Shaping a small helical binder for FlgN

The target is FlgN from Runella, or possibly one domain of it, a member of a family known as chaperones in flagellar assembly. The site is a long, mostly helical surface where leucines and valines lie among charged and polar side chains.

The target sequence is: MSLSPTPSQNNTVLFWEAVLEKELVNVVALLEKKQTRLFLLRNLPFDEQTESNCRTIKFLENELSTFVGLIAVLEQLKDSYIAFSASIADKLISLSVQRDYYRKELMDLMATGGVYPS

The binder, an 89-residue miniprotein with two helices joined by a loop, starts as: MSDDADEESELLEAARDILELMIEFKESANKKLARAIEAIKKSGKPSKEEIERILDEDDEDYEKVIDRVSKKVNRLMRRRRRRRDDDDD

Predicted complex (target, then binder):
């Protein structure tokens, strides 16, 4: 946050909320991917509803239940006013931004076949 | 010996453990992703299947860390509710 932080209860709570909000966004994004895959599998024609696809459906249903529960727990933790070092929260946010950047670059490479405009 | 002081200490320890787990994951993930990007750019031939595998592994690693975090939070929250409910002894 700042170069010479003076941590207080309010500042520490704000940094913790920012850290958890970023992780909530990431968890929700994973949940949405799983919901989309589940929707596609559930809408397969009856003759494509193999035993393997049915097992995958059940596995995804269990994962979705776990992720919904995790979101609720992370929101409870966000509300609990847990004191943290501002520098630790900043590090986590910076690492998260870097991970998003690298993942986006890989997706761009996959979509364009590695062609870069010049 | 105060239960409130013990409970606050447990919250702080759990929160630090959670942040350390997330930092460890993201440091490792960023190293893997950076190396993969560098190798692909040097080869000049990005394989769609290889990139999909890299992203899937990154998703799986994140899910494992989040599961570990969820277990820590659930255990902490169960202990807090249990202590408050057991005051009536």
């Amino acid at each position: 946050m700042s170069l010479s932080p003076t941590p207080s209860q309010n500042n520490t709570v704000l940094f913790w909320e920012a850290v958890l909000e970023k992780e909530l966004v990431n968890v929700v994004a994973l949940l949405e991917k799983k919901q989309t895959r589940l929707f596609l599998l559930r809408n397969l024609p009856f003759d494509e509803q193999t035993e393997s696809n049915c097992r995958t459906i059940k596995f995804l249903e269990n994962e979705l239940s776990t992720f919904v529960g995790l979101i609720a727990v992370l929101e409870q933790l966000k509300d609990s006013y847990i004191a943290f070092s501002a520098s630790i929260a900043d590090k986590l946010i910076s690492l998260s931004v870097q991970r998003d950047y690298y993942r986006k670059e890989l997706m761009d490479l996959m979509a364009t076949g590695g062609v870069y405009p010049s | 010996m105060s239960d409130d002081a013990d409970e606050e200490s447990e919250l702080l320890e759990a929160a630090r453990d959670i942040l350390e787990l997330m930092i460890e994951f993201k440091e490792s993930a960023n190293k893997k992703l950076a190396r993969a990007i560098e190798a692909i750019k040097k080869s000049g031939k990005p394989s769609k299947e290889e990139i999909e595998r890299i992203l899937d592994e990154d998703d799986e690693d994140y899910e494992k860390v989040i599961d570990r975090v969820s277990k820590k939070v659930n255990r902490l929250m169960r202990r807090r509710r249990r202590r408050r409910d057991d005051d009536d002894d």

All structures and binding outcomes here come from computation, and none has been measured. Every substitution is in the binder, and each mutant is built from the best design so far and compared with it.

Is Asn30Ser/Ile66Val predicted to raise, lower or preserve binding? It lowers it sharply, leaving no reliable pose. Asn30 hydrogen bonds to the backbone of target Leu95 and Arg99, while Ile66 rests on target Val27 and Leu70. Both replacements are shorter and may fall short of those partners.

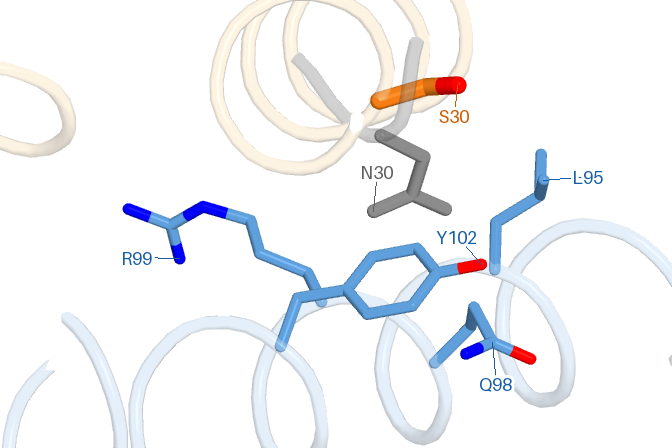
Asn30Ser overlaid on the earlier pose near target Leu95, Gln98, Arg99 and Tyr102, with the old side chain gray, the new one orange and target residues blue. Here and below, any dashes link polar atoms that lie close in one sampled model; some don't hold up in repeat predictions, and the text doesn't count them.

Is Lys26Ile/Leu55Glu predicted to be the better binder? No, it is predicted to be worse. Lys26 forms a salt bridge with target Glu23 and a hydrogen bond with Ser96, and isoleucine can make neither. Glu55 stays against target Arg103 but loses leucine's contact with Leu106. Either loss could matter.

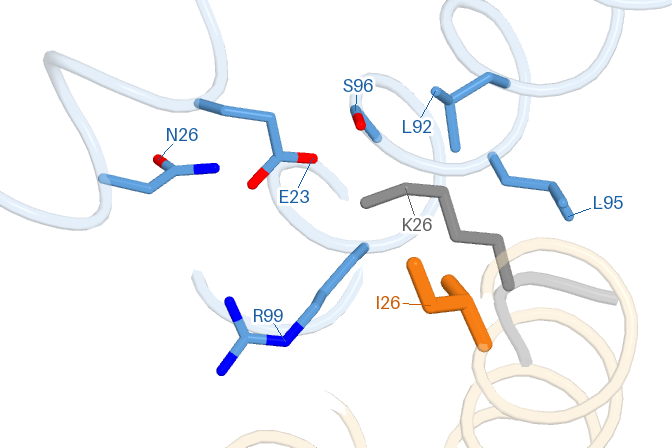
Lys26Ile beside target Glu23, Leu92, Leu95 and Ser96.

Is Leu11Lys/Ile23Asn a gain, a loss or neutral? A large predicted loss, with no dependable pose. Leu11 only grazes the target, but Ile23 sits against target Lys91, Leu92 and Leu95. A polar amide in that greasy patch is the likelier culprit.

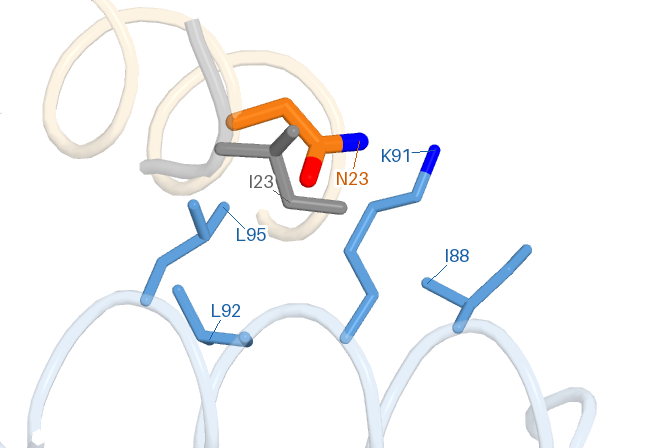
Ile23Asn overlaid on the earlier pose near target Ile88, Lys91, Leu92 and Leu95.

With Ile51Leu/Leu55Asn, does predicted binding tighten or loosen? Seemingly neither. Leu51 keeps target Leu109 and Met110 but lets go of Leu106. Asn55 still touches that leucine and hydrogen bonds to target Arg103, so a neutral polar group appears acceptable here.

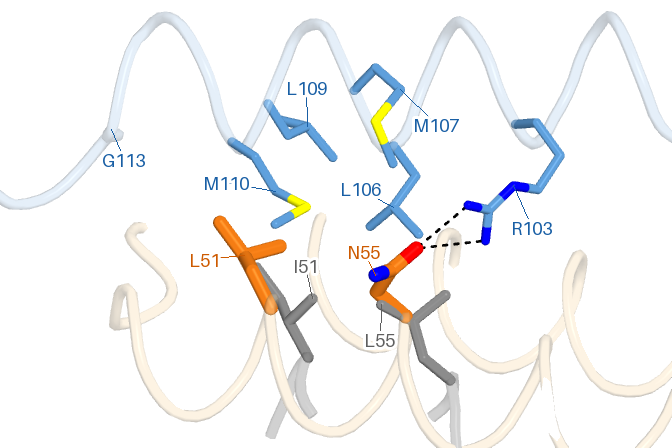
Leu55Asn and Ile51Leu near target Arg103, Leu106, Leu109 and Met110, with the old binder overlaid on the new pose.

Would Met22Leu/Glu27Lys be worth keeping? Not especially, as predicted binding barely changes. Position 22 trades target Leu92 for Glu23. Lys27 leans on target Leu95 as glutamate does, probably through the carbon stem they share.

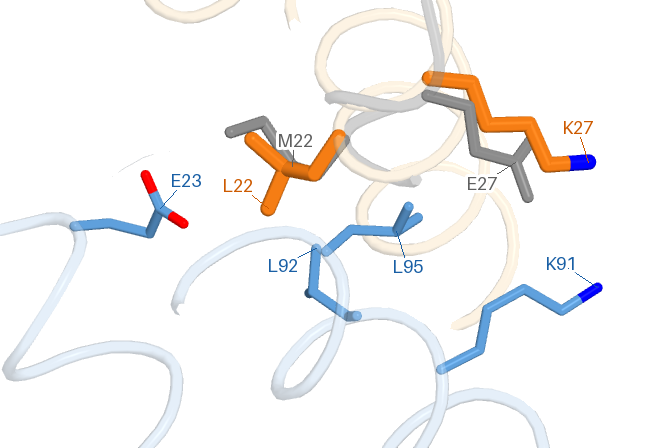
Met22Leu and Glu27Lys beside target Glu23, Lys91, Leu92 and Leu95.

How does Leu11Met/Leu33Tyr/Asp58Glu stack up against the best design so far? Roughly level in the prediction. Met11 reaches target Val73, Tyr33 adds a hydrogen bond to target Arg103, and Glu58 preserves the salt bridges to target Arg99 and Arg103. Losses around binder positions 22, 23 and 26 may offset the additions.

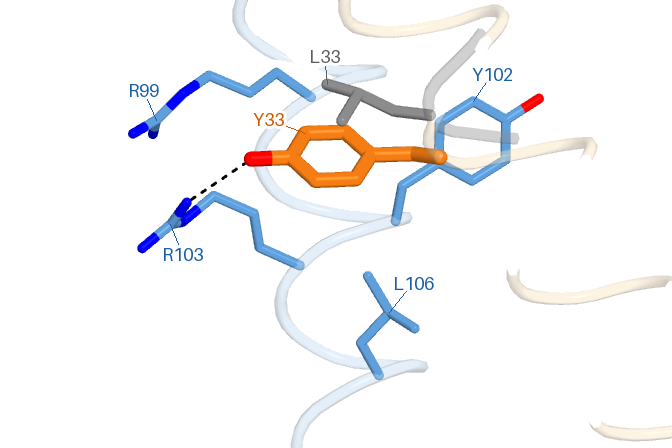
Leu33Tyr among target Arg99, Tyr102, Arg103 and Leu106.

Should Tyr62Trp/Met77Trp raise, lower or preserve binding? Predicted binding drops steeply, and no convincing pose emerges. Tyr62 hydrogen bonds to target Glu23 and lies against Asn26 and Leu30, whereas Met77 hardly meets the target. Tryptophan may be too bulky at either position.

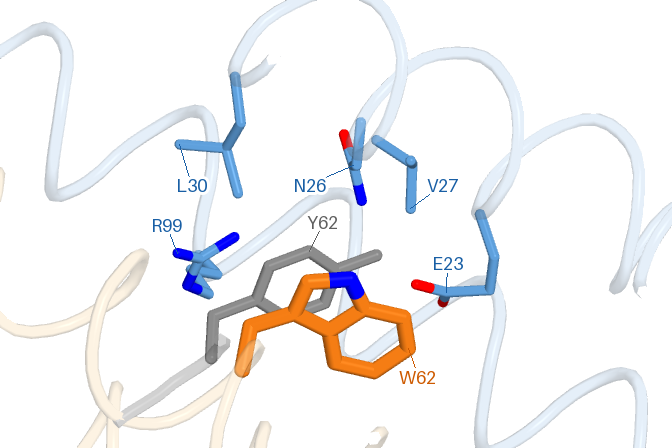
Tyr62Trp overlaid on the earlier pose near target Glu23, Asn26, Val27 and Leu30.

Does Pro46Tyr/Val69Leu come out as the better binder? Yes, it is predicted to be better, and becomes the best design so far. In the binder's loop, Pro46 touches target Gly113 and Gly114, while tyrosine covers Leu109 and Gly113. Leu69 reaches target Leu70, where valine makes no lasting contact. Both plausibly bury more nonpolar surface.

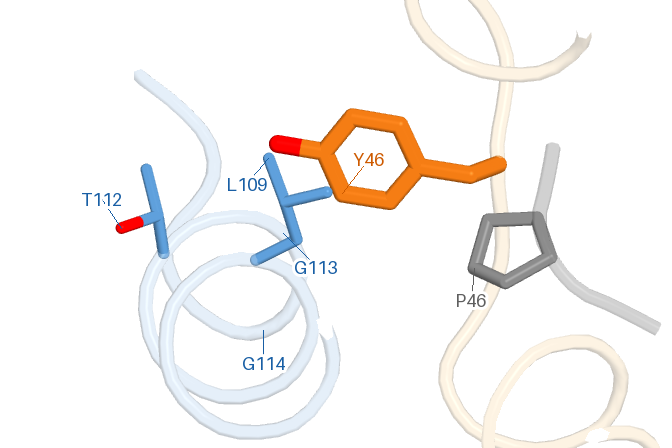
Pro46Tyr beside target Leu109, Thr112, Gly113 and Gly114.

Does Arg16Ile/Ile51Leu count as gain, loss or neutral? Neutral, by prediction. Position 16 only brushes target Phe84 with either side chain. Leu51 again gives up target Leu106 while holding Leu109 and Met110, at no apparent cost.

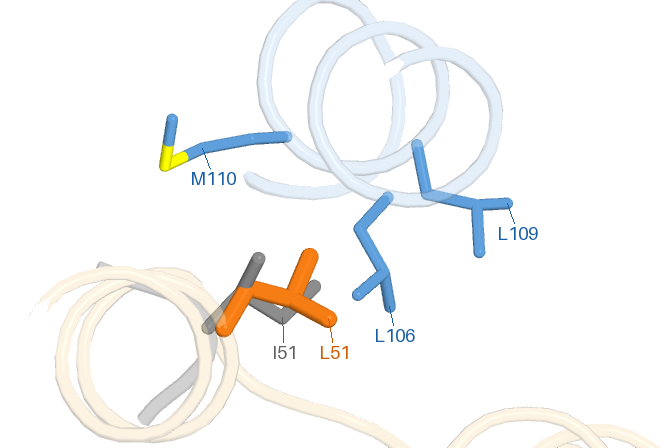
Ile51Leu against target Leu106, Leu109 and Met110.

Does Leu19Asp/Asn30Leu/Ile51Leu tighten or loosen the modelled binding? It loosens it greatly, and the pose becomes uncertain. Aspartate puts a charge where Leu19 nestles among target Trp16, Phe84, Ile88 and Leu92, and Leu30 cannot make asparagine's side-chain hydrogen bonds. Since Ile51Leu has been tolerated, suspicion falls on those two.

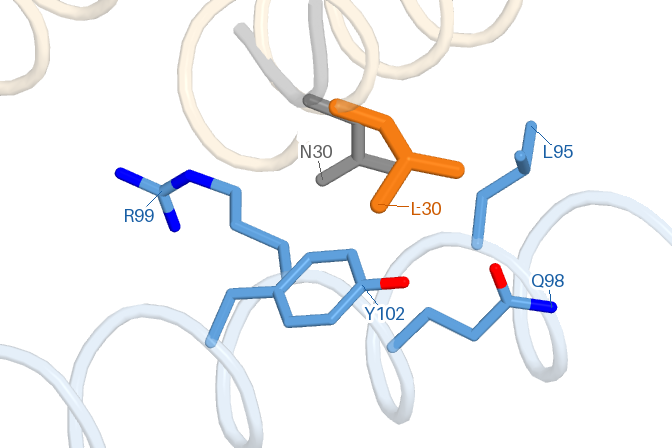
Asn30Leu beside target Leu95, Gln98, Arg99 and Tyr102.

If Leu11Asn/Ser70Ala were adopted, would it earn its place? Yes, predicted binding improves, and both substitutions carry forward. Ala70 loses serine's hydrogen bond to target Thr66 but still fits against Thr66, Phe67 and Leu70. Alanine favors helices and may suit this largely nonpolar spot. Asn11 gives up target Leu77 and Ile82, so the contacts alone do not explain the gain.

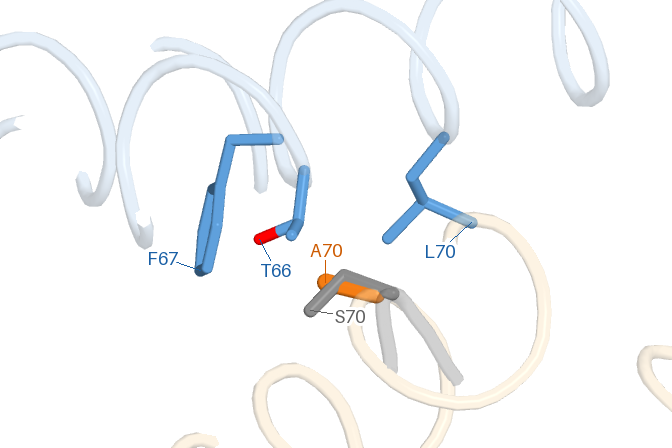
Ser70Ala against target Thr66, Phe67 and Leu70.

Where does Asn30Arg/Glu52Asp/Asp58Gln stand against the best design so far? Far behind in predicted binding, with no trustworthy pose. Arg30 would place a long, positive side chain beside target Arg99, while Gln58 removes the charge that pairs with target Arg99 and Arg103. Asp52 also shortens a side chain that touches target Met110. The blame cannot be divided.

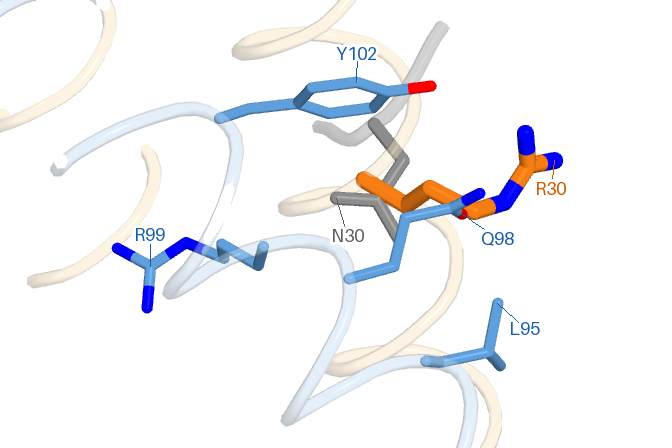
Asn30Arg overlaid on the earlier pose near target Leu95, Gln98, Arg99 and Tyr102.

Does Lys45Tyr/Tyr62Ile raise, lower or preserve predicted binding? It lowers it. Tyr45 finds a new contact on target Tyr116, but Ile62 loses the hydrogen bond to target Glu23 and the packing on Asn26 and Leu30. Binder Lys26 also parts from target Ser96. A weakened polar center may outweigh the extra loop contact.

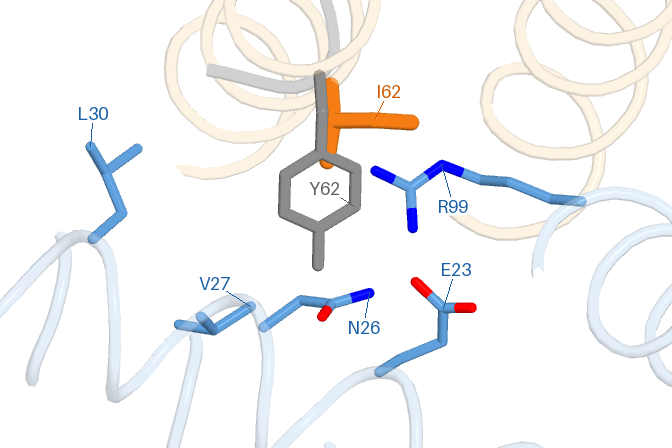
Tyr62Ile near target Glu23, Asn26, Leu30 and Arg99.

Is Ala15Gln/Ile18Val/Met22Leu expected to bind better? Yes, and it takes over as the best design so far. Gln15 keeps alanine's contact with target Leu77, adds Phe84 and hydrogen bonds to Gln76. Val18, though smaller, meets target Leu70 and Leu77 as well as Val73. Leu22 makes only faint contact, so the predicted gain more likely comes from the other two.

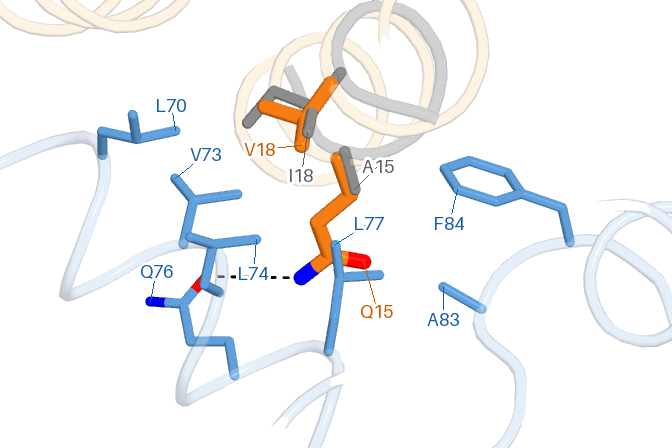
Ala15Gln and Ile18Val among target Leu70, Val73, Gln76, Leu77 and Phe84.

Gain, loss or neutral for Ala14Val/Met77Gln? The prediction is neutral. Val14 presses more fully on target Val73, while Gln77 eases away from target Gly69. These small shifts may cancel, or simply matter little.

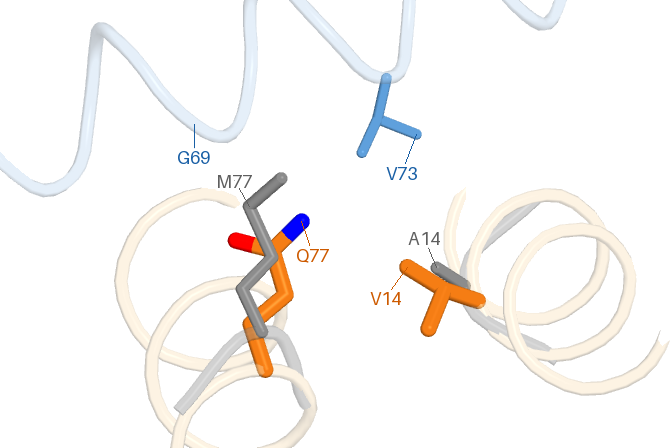
Met77Gln and Ala14Val near target Gly69 and Val73.

With Ala5Glu/Arg16Leu, is binding expected to tighten or loosen? Neither, by the look of it. Position 5 stays clear of the target. Leu16 gains a contact with target Phe84, but binder Tyr46 loses its hold on target Gly114.

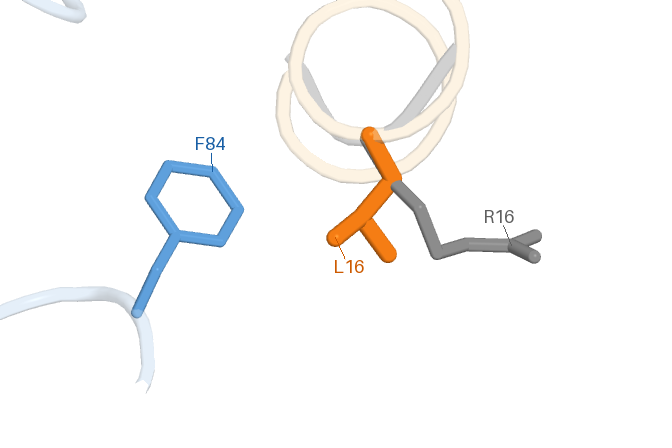
Arg16Leu beside target Phe84.

Is Ser43Thr/Tyr62Lys worth adopting? Not particularly, since predicted binding is about the same. Position 43 has no lasting target contact either way. Lys62 replaces tyrosine's hydrogen bond to target Glu23 with a salt bridge and still touches Asn26. Set beside isoleucine, this suggests that pairing with Glu23 matters more than the ring.

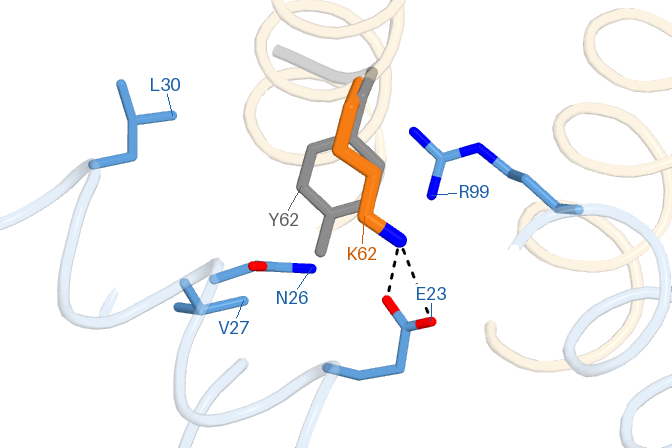
Tyr62Lys near target Glu23, Asn26, Val27 and Leu30.

How does Leu55Asp/Ala70Thr compare with the best design so far? It falls far behind in the prediction, without a credible pose. Leu55 lies on target Arg103 and Leu106. Asparagine is tolerated there while both mutants carrying an acid decline, so negative charge may be unwelcome near binder Asp58 and Asp59. Branched threonine could equally crowd target Thr66, Phe67 and Leu70.

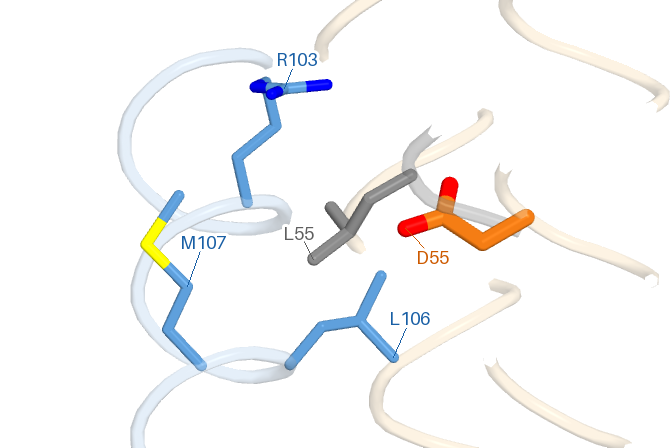
Leu55Asp overlaid on the earlier pose near target Arg103, Leu106 and Met107.

Is Leu22Ser/Glu27Asp/Leu69Val expected to raise, lower or preserve binding? It lowers it by a wide margin. Asp27 loses glutamate's salt bridge to target Lys91 and most of its contact with Leu95. Ser22 only skims target Leu92, and Val69 still touches target Leu70. Binder Gln15 and Val18 lose contacts too, so three shortened side chains may together unsettle the first helix.

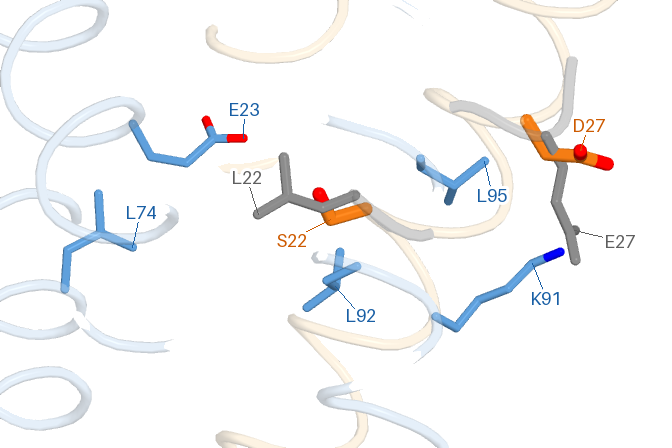
Glu27Asp and Leu22Ser near target Glu23, Leu74, Lys91, Leu92 and Leu95.

The best design overall carries Leu11Asn/Ala15Gln/Ile18Val/Met22Leu/Pro46Tyr/Val69Leu/Ser70Ala. It is predicted to bind far better than the starting design, and its interface is modelled with confidence.

Its sequence is: MSDDADEESENLEAQRDVLELLIEFKESANKKLARAIEAIKKSGKYSKEEIERILDEDDEDYEKVIDRLAKKVNRLMRRRRRRRDDDDD

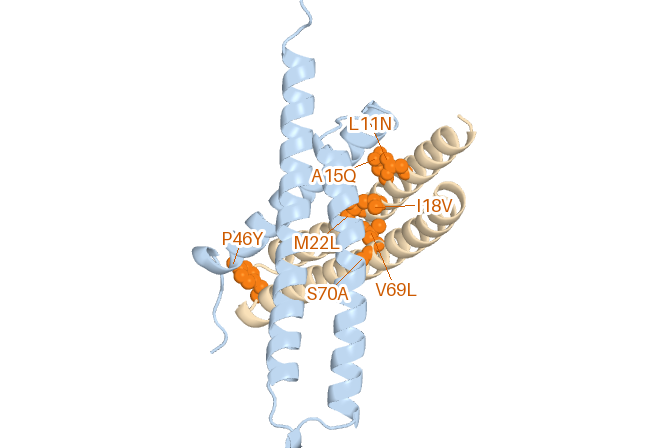
The final complex, with the target pale blue, the binder pale orange and side chains that differ from the start shown as orange spheres.

So what does this target want? Substitutions always come in groups here, so individual roles are inferred. The predictions favor hydrophobic side chains at binder positions 19 and 23, covering target Trp16, Phe84, Ile88, Leu92 and Leu95. In the polar center they favor Asn30 against the target backbone, Lys26 and either tyrosine or lysine at 62 pairing with target Glu23, and an acid at 58 facing target Arg99 and Arg103.

At one end, the favored design sets Tyr46 and a branched hydrophobic residue at 51 against the stretch around target Leu109. At the other, Gln15, Val18, Leu69 and a small Ala70 fit the target helix from Thr66 to Leu77.

The predictions argue against replacing Asn30, putting polar groups at 19 or 23, placing an acid at 55, using isoleucine or tryptophan at 62, and shortening 22, 27 and 69 together. Extra contacts at 14, 16 or 33 bring no clear predicted benefit.